# Mutating a minibinder against a RelE/ParE family toxin

The surface covered by this binder combined a helical stretch with the face of the neighbouring strands, offering a mix of charged, polar and hydrophobic side chains. It belonged to a type II toxin-antitoxin system RelE/ParE family toxin from Methanosarcinales.

Target sequence: MDIDNILECLTKITIDDLHSTSHFDIRVTQRKNNLIQDANSIKLIILKDKPLGILKQDDKKFKLLYKLNDDYDLVVIISSSSNNPNLNSFNLVTYFIETSNKRKREE

Starting binder, 73 residues: MSKKEYEAFFEKRPLDTPEGDVAFLDFAEAAKSRGDTETLRILLSAMREYYKKRGSPQGLMEAAMMKEHLLSN

Predicted starting complex, target first:
Amino acid sequence: MDIDNILECLTKITIDDLHSTSHFDIRVTQRKNNLIQDANSIKLIILKDKPLGILKQDDKKFKLLYKLNDDYDLVVIISSSSNNPNLNSFNLVTYFIETSNKRKREE
Amino acid sequence: MSKKEYEAFFEKRPLDTPEGDVAFLDFAEAAKSRGDTETLRILLSAMREYYKKRGSPQGLMEAAMMKEHLLSN
Repeated sequence: MDIDNILECLTKITIDDLHSTSHFDIRVTQRKNNLIQDANSIKLIILKDKPLGILKQDDKKFKLLYKLNDDYDLVVIISSSSNNPNLNSFNLVTYFIETSNKRKREE
Repeated sequence: MSKKEYEAFFEKRPLDTPEGDVAFLDFAEAAKSRGDTETLRILLSAMREYYKKRGSPQGLMEAAMMKEHLLSN
């Protein structure tokens, strides 16, 4: 699955197609803040917002970058949850909040 | 891999980045799928050492929570 296919899939899926993993739930608890308070908040961003960028991490994992505000970005790692290419469902693997200043300087 | 080898790996691929975090989870999943609890303990020990060296209370708390998560299943 390539980057263009992931972008298209993200426009067509529903919240039921995004599955939290136990690792992701741990990260949400560990990194809870005013910007991201629960896993549902991250799922809604993925469903509603257009990513600033998508990078392939490996055969099944993708790094998604979203703008949160003028100062911070959301980084989410997702993986394909099925070997069946007709099923568009993804596991949420982990997330980070990063300052947007790094992105702006590295353009 | 030994504790020292994991420590060296995460010096090159920092645990507090998406790439290092994914690598840690891949190592943990592989060890868990083969029932290798000893490797899980070694991996968790390397994670704890990583954050201890950096003086990171948040990282040490994350390491403790991850240990409970990985070893209680």

All structures and outcomes here were computed, and none was checked by experiment. Each variant was compared with the template, meaning the best design up to that point.

## Q58→N

Q58, in binder helix 4, hydrogen-bonded to the backbone of target Q30. What Q58→N produced was weaker predicted binding. No reliable complex emerged; the shorter amide may have fallen short of that backbone.

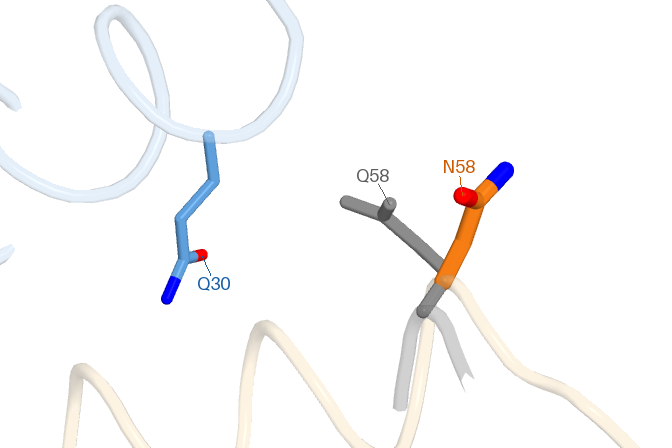
Q58→N near target Q30, with the old side chain gray, the new one orange and target residues blue. The close-ups each come from a single predicted structure, whose polar contacts are dashed; the description keeps to bonds found in a majority of the models.

## D26→W

D26, in binder helix 2, formed a salt bridge with target K61 but also lay near the like-charged target D58. Think of D26→W as a predicted downgrade to binding. The placement became uncertain, suggesting that relief from repulsion could not repay a lost bridge and added bulk.

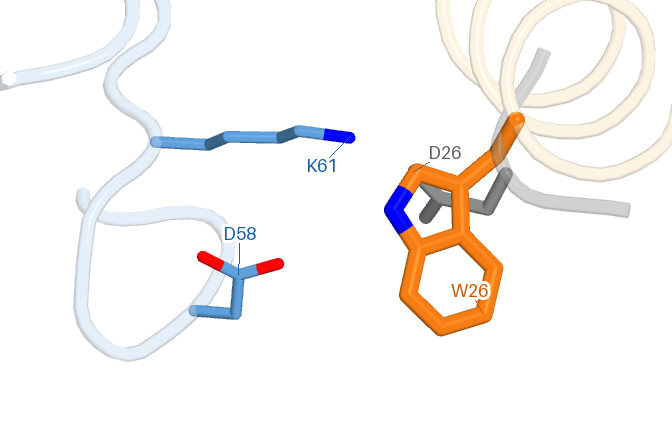
D26→W with target D58 and K61.

## Q58→F

This mutation put an aromatic ring in place of the amide bonded to target Q30's backbone. With Q58→F, the binder was predicted to bind less tightly. Its pose was unresolved, and as with asparagine, losing that hydrogen bond was a possible cause.

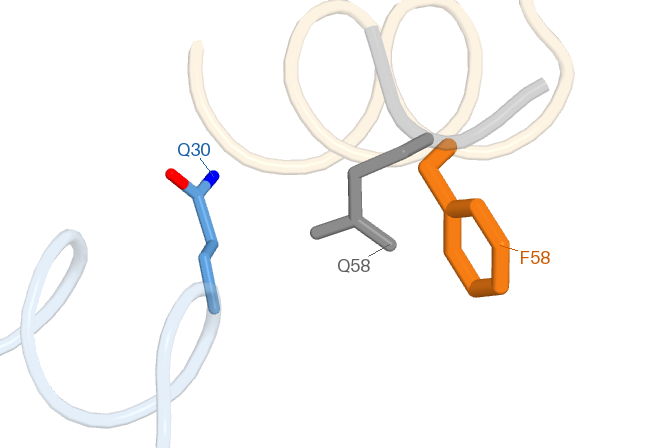
Q58→F near target Q30.

## L25→G/M65→Q

Binder L25, in helix 2, rested against target H23, while M65, in helix 4, lay against target Q30. With L25→G/M65→Q in place, the binder plausibly bound better, according to the prediction, and this became the template.

Q65 kept the packing on Q30 and added a hydrogen bond. G25 only grazed H23, which now packed against binder D21. Both an amide partner for Q30 and extra room around H23 could have helped, but their effects were not separated.

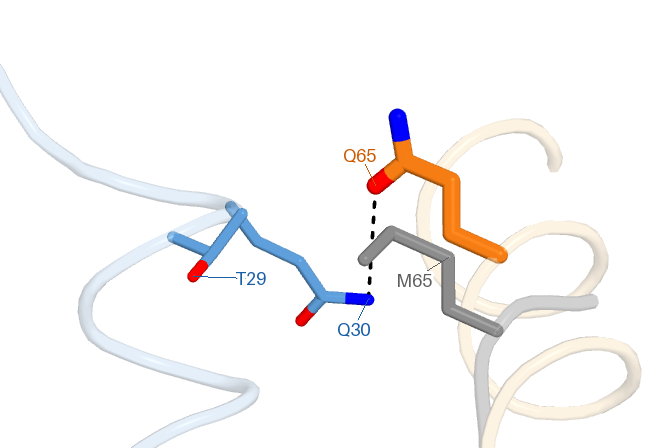
M65→Q with target T29 and Q30.

## E19→R/Q65→H

Binder E19, in helix 2, packed and hydrogen-bonded with target Q57 and formed a salt bridge with target K63. Q65 held target Q30. What E19→R/Q65→H produced was much weaker predicted binding, with no dependable pose. Arginine might have repelled K63, or histidine might have fitted Q30 poorly.

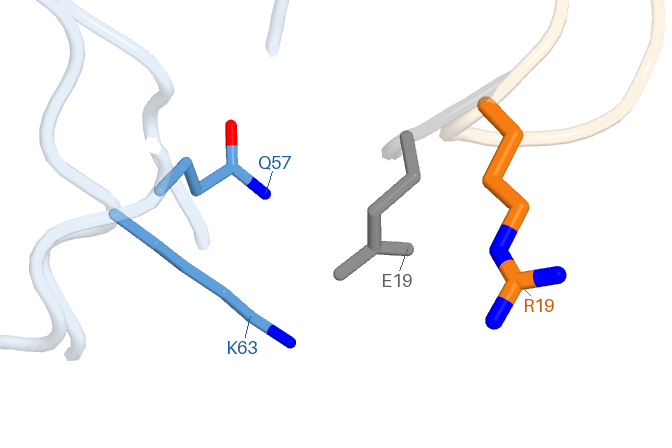
E19→R with target Q57 and K63.

## Q65→F

Here binder Q65, which both packed and hydrogen-bonded with target Q30, changed alone. Q65→F amounted to a downgrade in modelled binding. The complex was poorly defined, consistent with a site that preferred a flexible amide to a rigid ring.

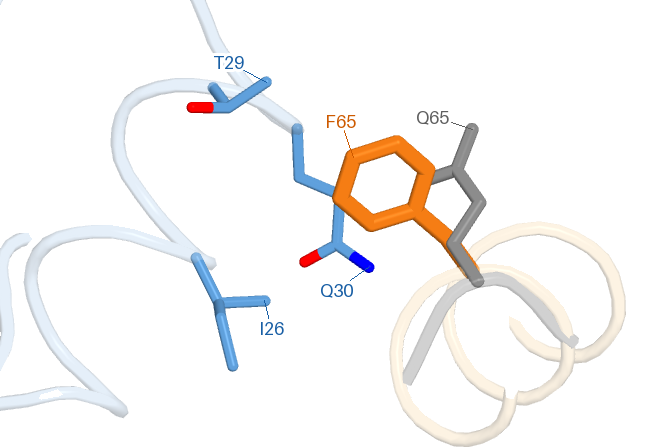
Q65→F with target I26, T29 and Q30.

## D21→Q

D21, in binder helix 2, hydrogen-bonded to target H23 and T94, packed against both and F96, and formed a salt bridge with R27. With D21→Q, the binder appeared to bind far less tightly in the prediction. It found no convincing placement. Glutamine removed the charge and added length, probably upsetting a closely fitted network.

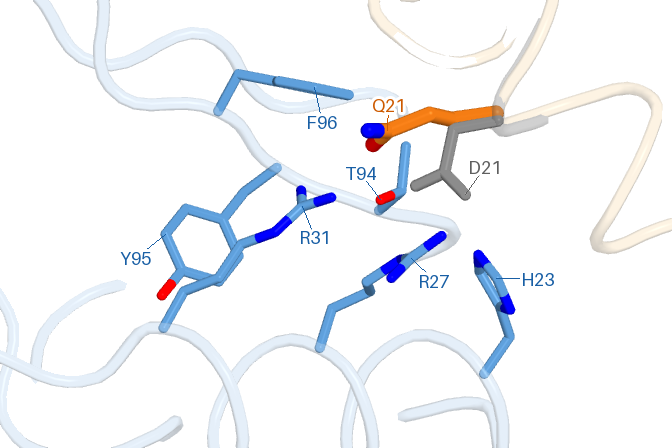
D21→Q laid onto the earlier design's pose, with target H23, R27, T94 and F96.

## T17→S

Binder T17, in a loop, just brushed target F96. With T17→S in place, the binder was expected to bind about the same, and the template stayed. Serine brushed F96 too, so the missing methyl seemed unimportant, although binder Q65 lost its packing on target Q30.

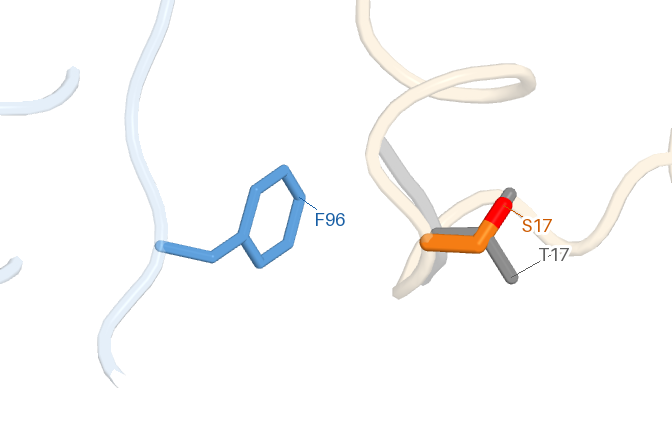
T17→S beside target F96.

## E19→W/M66→R

Binder E19 engaged target Q57 and K63, and M66, in helix 4, packed against target I26. What E19→W/M66→R produced was weaker computed binding. No trustworthy pose remained to show whether the fault lay with a bulky ring at 19 or a charge beside hydrophobic I26.

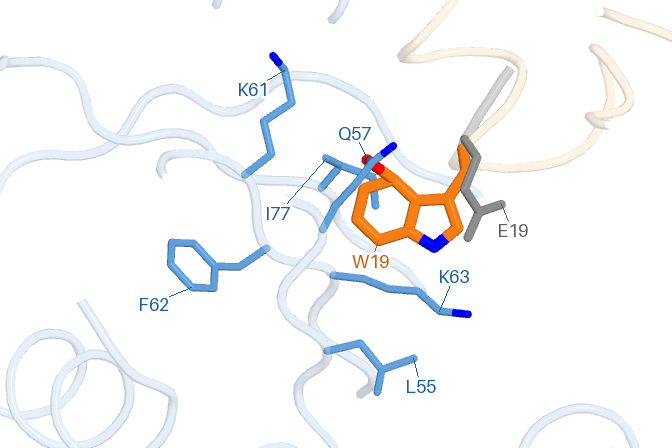
E19→W with target residues including Q57, K61, K63 and I77.

## E19→M

This single mutation replaced the binder glutamate that bonded to target Q57 and K63. Think of E19→M as a predicted upgrade to binding; it joined the template.

Methionine gave up those polar bonds but packed on target Q57 and I77, and binder D21 gained a backbone hydrogen bond with target H23. A slim, uncharged chain probably suited the hydrophobic edge at I77, which was compatible with the earlier arginine and tryptophan variants.

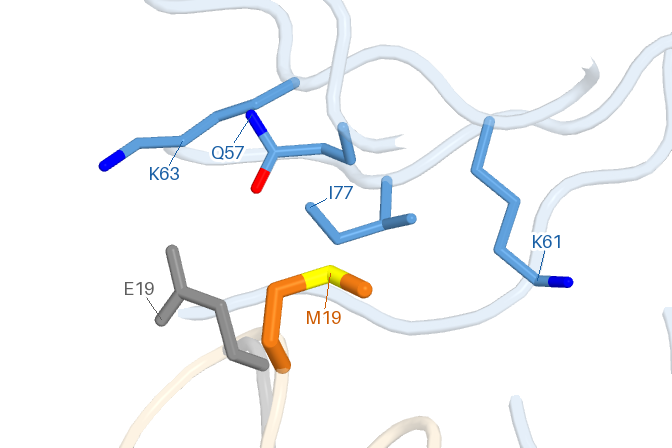
E19→M with target Q57, K61, K63 and I77.

## D21→V/V22→H

Binder D21 tied together target H23, R27, T94 and F96, while neighbouring V22 packed on target K61, I77 and V93. With D21→V/V22→H, modelled binding was far less tight, and the pose was uncertain. Losing the aspartate could have sufficed, given D21→Q, though histidine may also have crowded the strands.

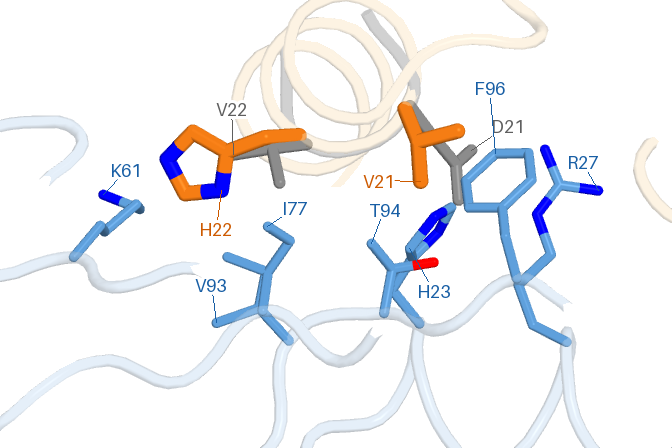
D21→V/V22→H laid onto the earlier design's pose, with target residues including H23, R27, K61 and I77.

## L70→E

L70, in binder helix 4, made only glancing contact with target I26. With L70→E in place, predicted binding was much worse. Glutamate still skimmed I26, while binder Q65 stopped packing on target Q30. Such small changes hardly explained the drop; leucine may have supported the binder's own fold.

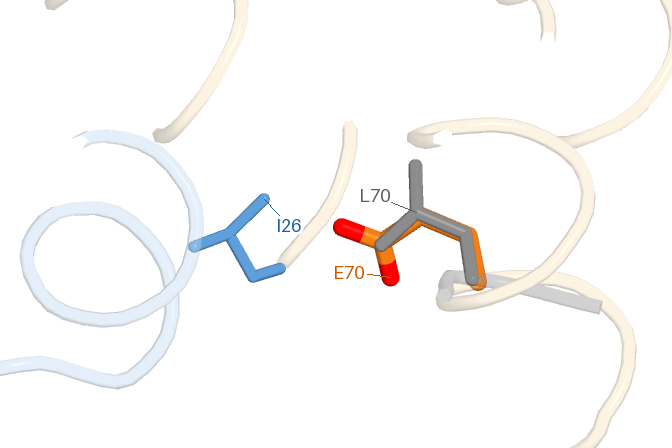
L70→E near target I26.

## L15→V/D16→N

In the binder loop, L15 had no consistent target contact and D16 only skirted target F96. What L15→V/D16→N produced was much weaker predicted binding, without a credible complex. The contacts offered no explanation, though the loop might have helped position helix 2.

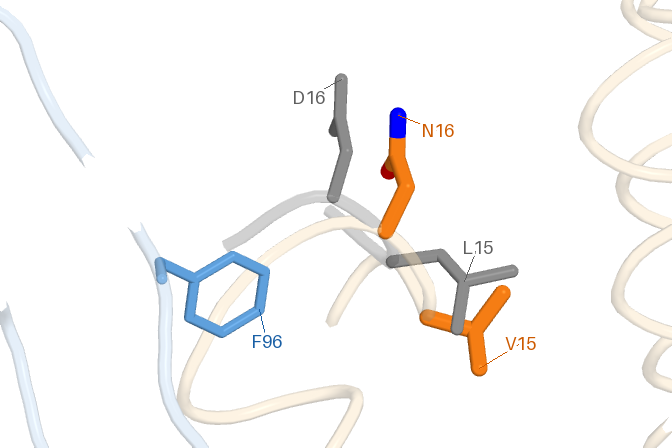
L15→V/D16→N near target F96.

## M66→F

Binder M66 sat against target I26. M66→F was a large downgrade in computed binding. Phenylalanine spread across target H23, I26, R27 and Q30, yet binder Q65 lost its packing on Q30. The ring perhaps wedged helix 4 out of position, so touching more of the target brought no benefit.

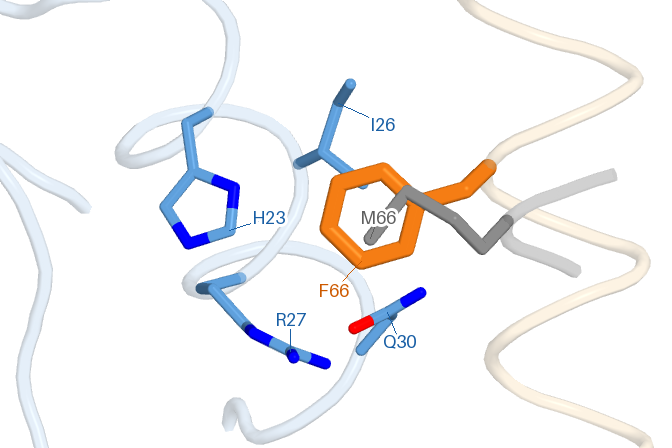
M66→F with target H23, I26, R27 and Q30.

## L70→I

This mutation moved the branch in binder L70, which lightly touched target I26. With L70→I, the binder was modelled as binding less tightly. Isoleucine kept no lasting target contact. Alongside L70→E, this hinted that leucine's shape mattered as well as its hydrophobicity.

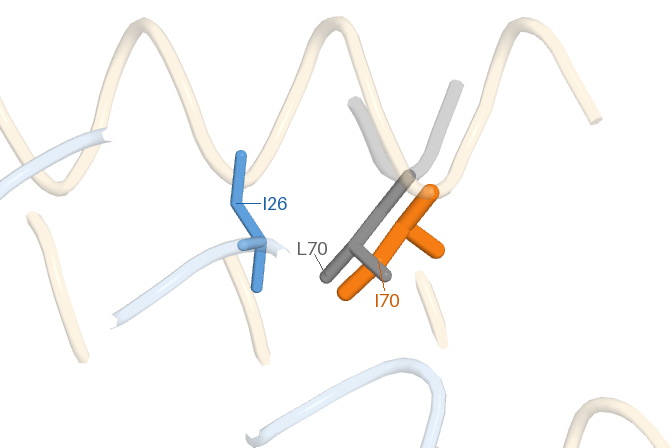
L70→I near target I26.

## V22→A

V22, in binder helix 2, packed against target K61, I77 and V93. With V22→A in place, the binder was predicted to bind better, and the mutation was carried forward.

Alanine retained K61 and I77 and let go of V93. Its small size and strong helix preference may have seated helix 2 more comfortably, a reading that also fitted the variant with histidine here.

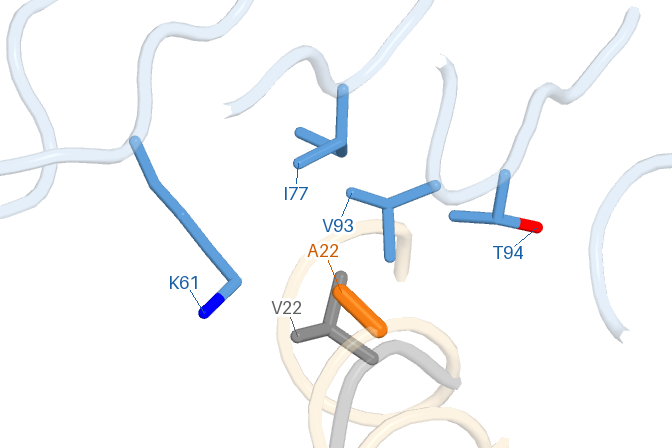
V22→A with target K61, I77, V93 and T94.

## G25→W

Binder G25 scarcely reached target H23. What G25→W produced was much weaker modelled binding. Tryptophan packed on H23, but binder D21 lost its backbone hydrogen bond with that residue, and binder Q65 its packing on target Q30. As the earlier leucine replacement hinted, this spot seemed to need open space.

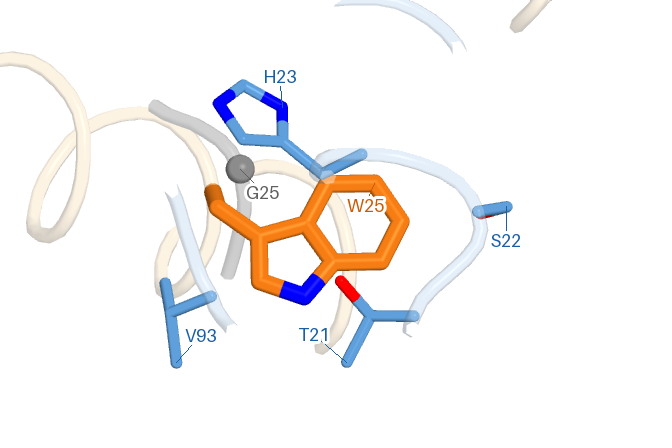
G25→W with target T21, S22, H23 and V93.

## E29→D/E62→K

Binder E29, in helix 2, hydrogen-bonded to target S22. E62, in helix 4, formed salt bridges with target R27 and R31, plus packing and a backbone hydrogen bond with Q30. Think of E29→D/E62→K as a large predicted downgrade to binding. No clear pose survived. Lysine facing arginines was the likelier cause, but the shortened acid could also have contributed.

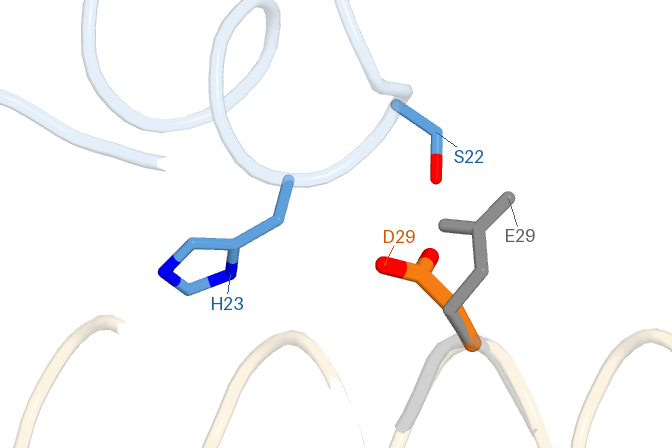
E29→D laid onto the earlier design's pose, with target S22 and H23.

## P18→I

P18, in binder helix 2, lay on a hydrophobic patch of target V75, I77 and F96. With P18→I, the binder appeared in the model to bind far less tightly.

Isoleucine touched the same patch, but binder D21 lost its packing on target H23 and F96 and its backbone hydrogen bond with H23. Proline's compact, rigid ring had probably helped set the geometry that D21 needed.

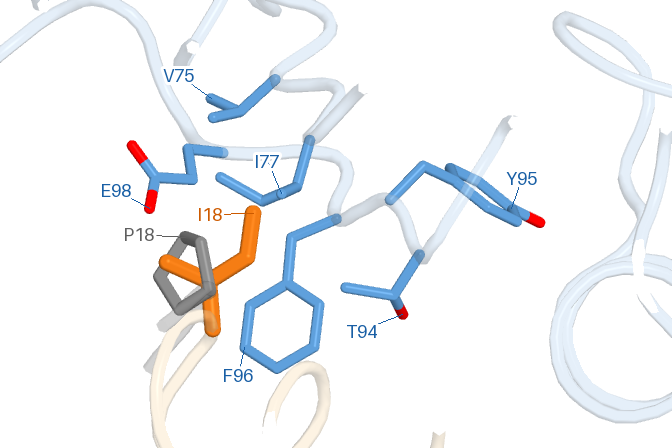
P18→I with target residues including V75, I77 and F96.

## The resulting design

The best design carried E19→M/V22→A/L25→G/M65→Q. It was predicted to bind far better than the start, with a confidently modelled interface.

Final binder: MSKKEYEAFFEKRPLDTPMGDAAFGDFAEAAKSRGDTETLRILLSAMREYYKKRGSPQGLMEAAQMKEHLLSN

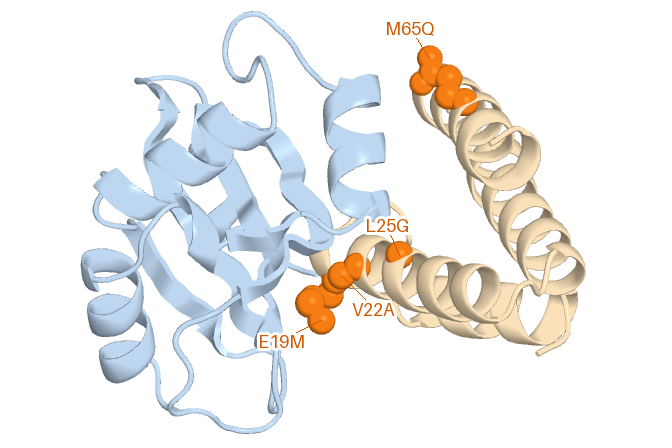
The final complex, with the target pale blue, the binder pale orange and side chains that differ from the start as orange spheres.

## What this target wants from a binder

On helix 2, the predictions favored a close fit: proline at 18 against target V75, I77 and F96, flexible methionine at 19 beside Q57 and I77, and small alanine at 22 against K61 and I77. Binder D21 supplied the short acid linking target H23, R27 and T94, with glycine at 25 apparently leaving room around H23. Binder D26 paired with target K61, and E29 with S22.

On helix 4, they favored an acid at 62 facing target R27 and R31, glutamine at 65 for Q30, and methionine at 66 against I26. The support for 29 and 62 came only from a joint mutation.

The predictions argued against removing D21's charge, putting positive charge opposite the target's basic residues, or adding aromatic bulk at 25, 26, 58, 65 or 66. They also favored retaining binder Q58, L70 and the L15/D16 pair, despite their limited contact with the target.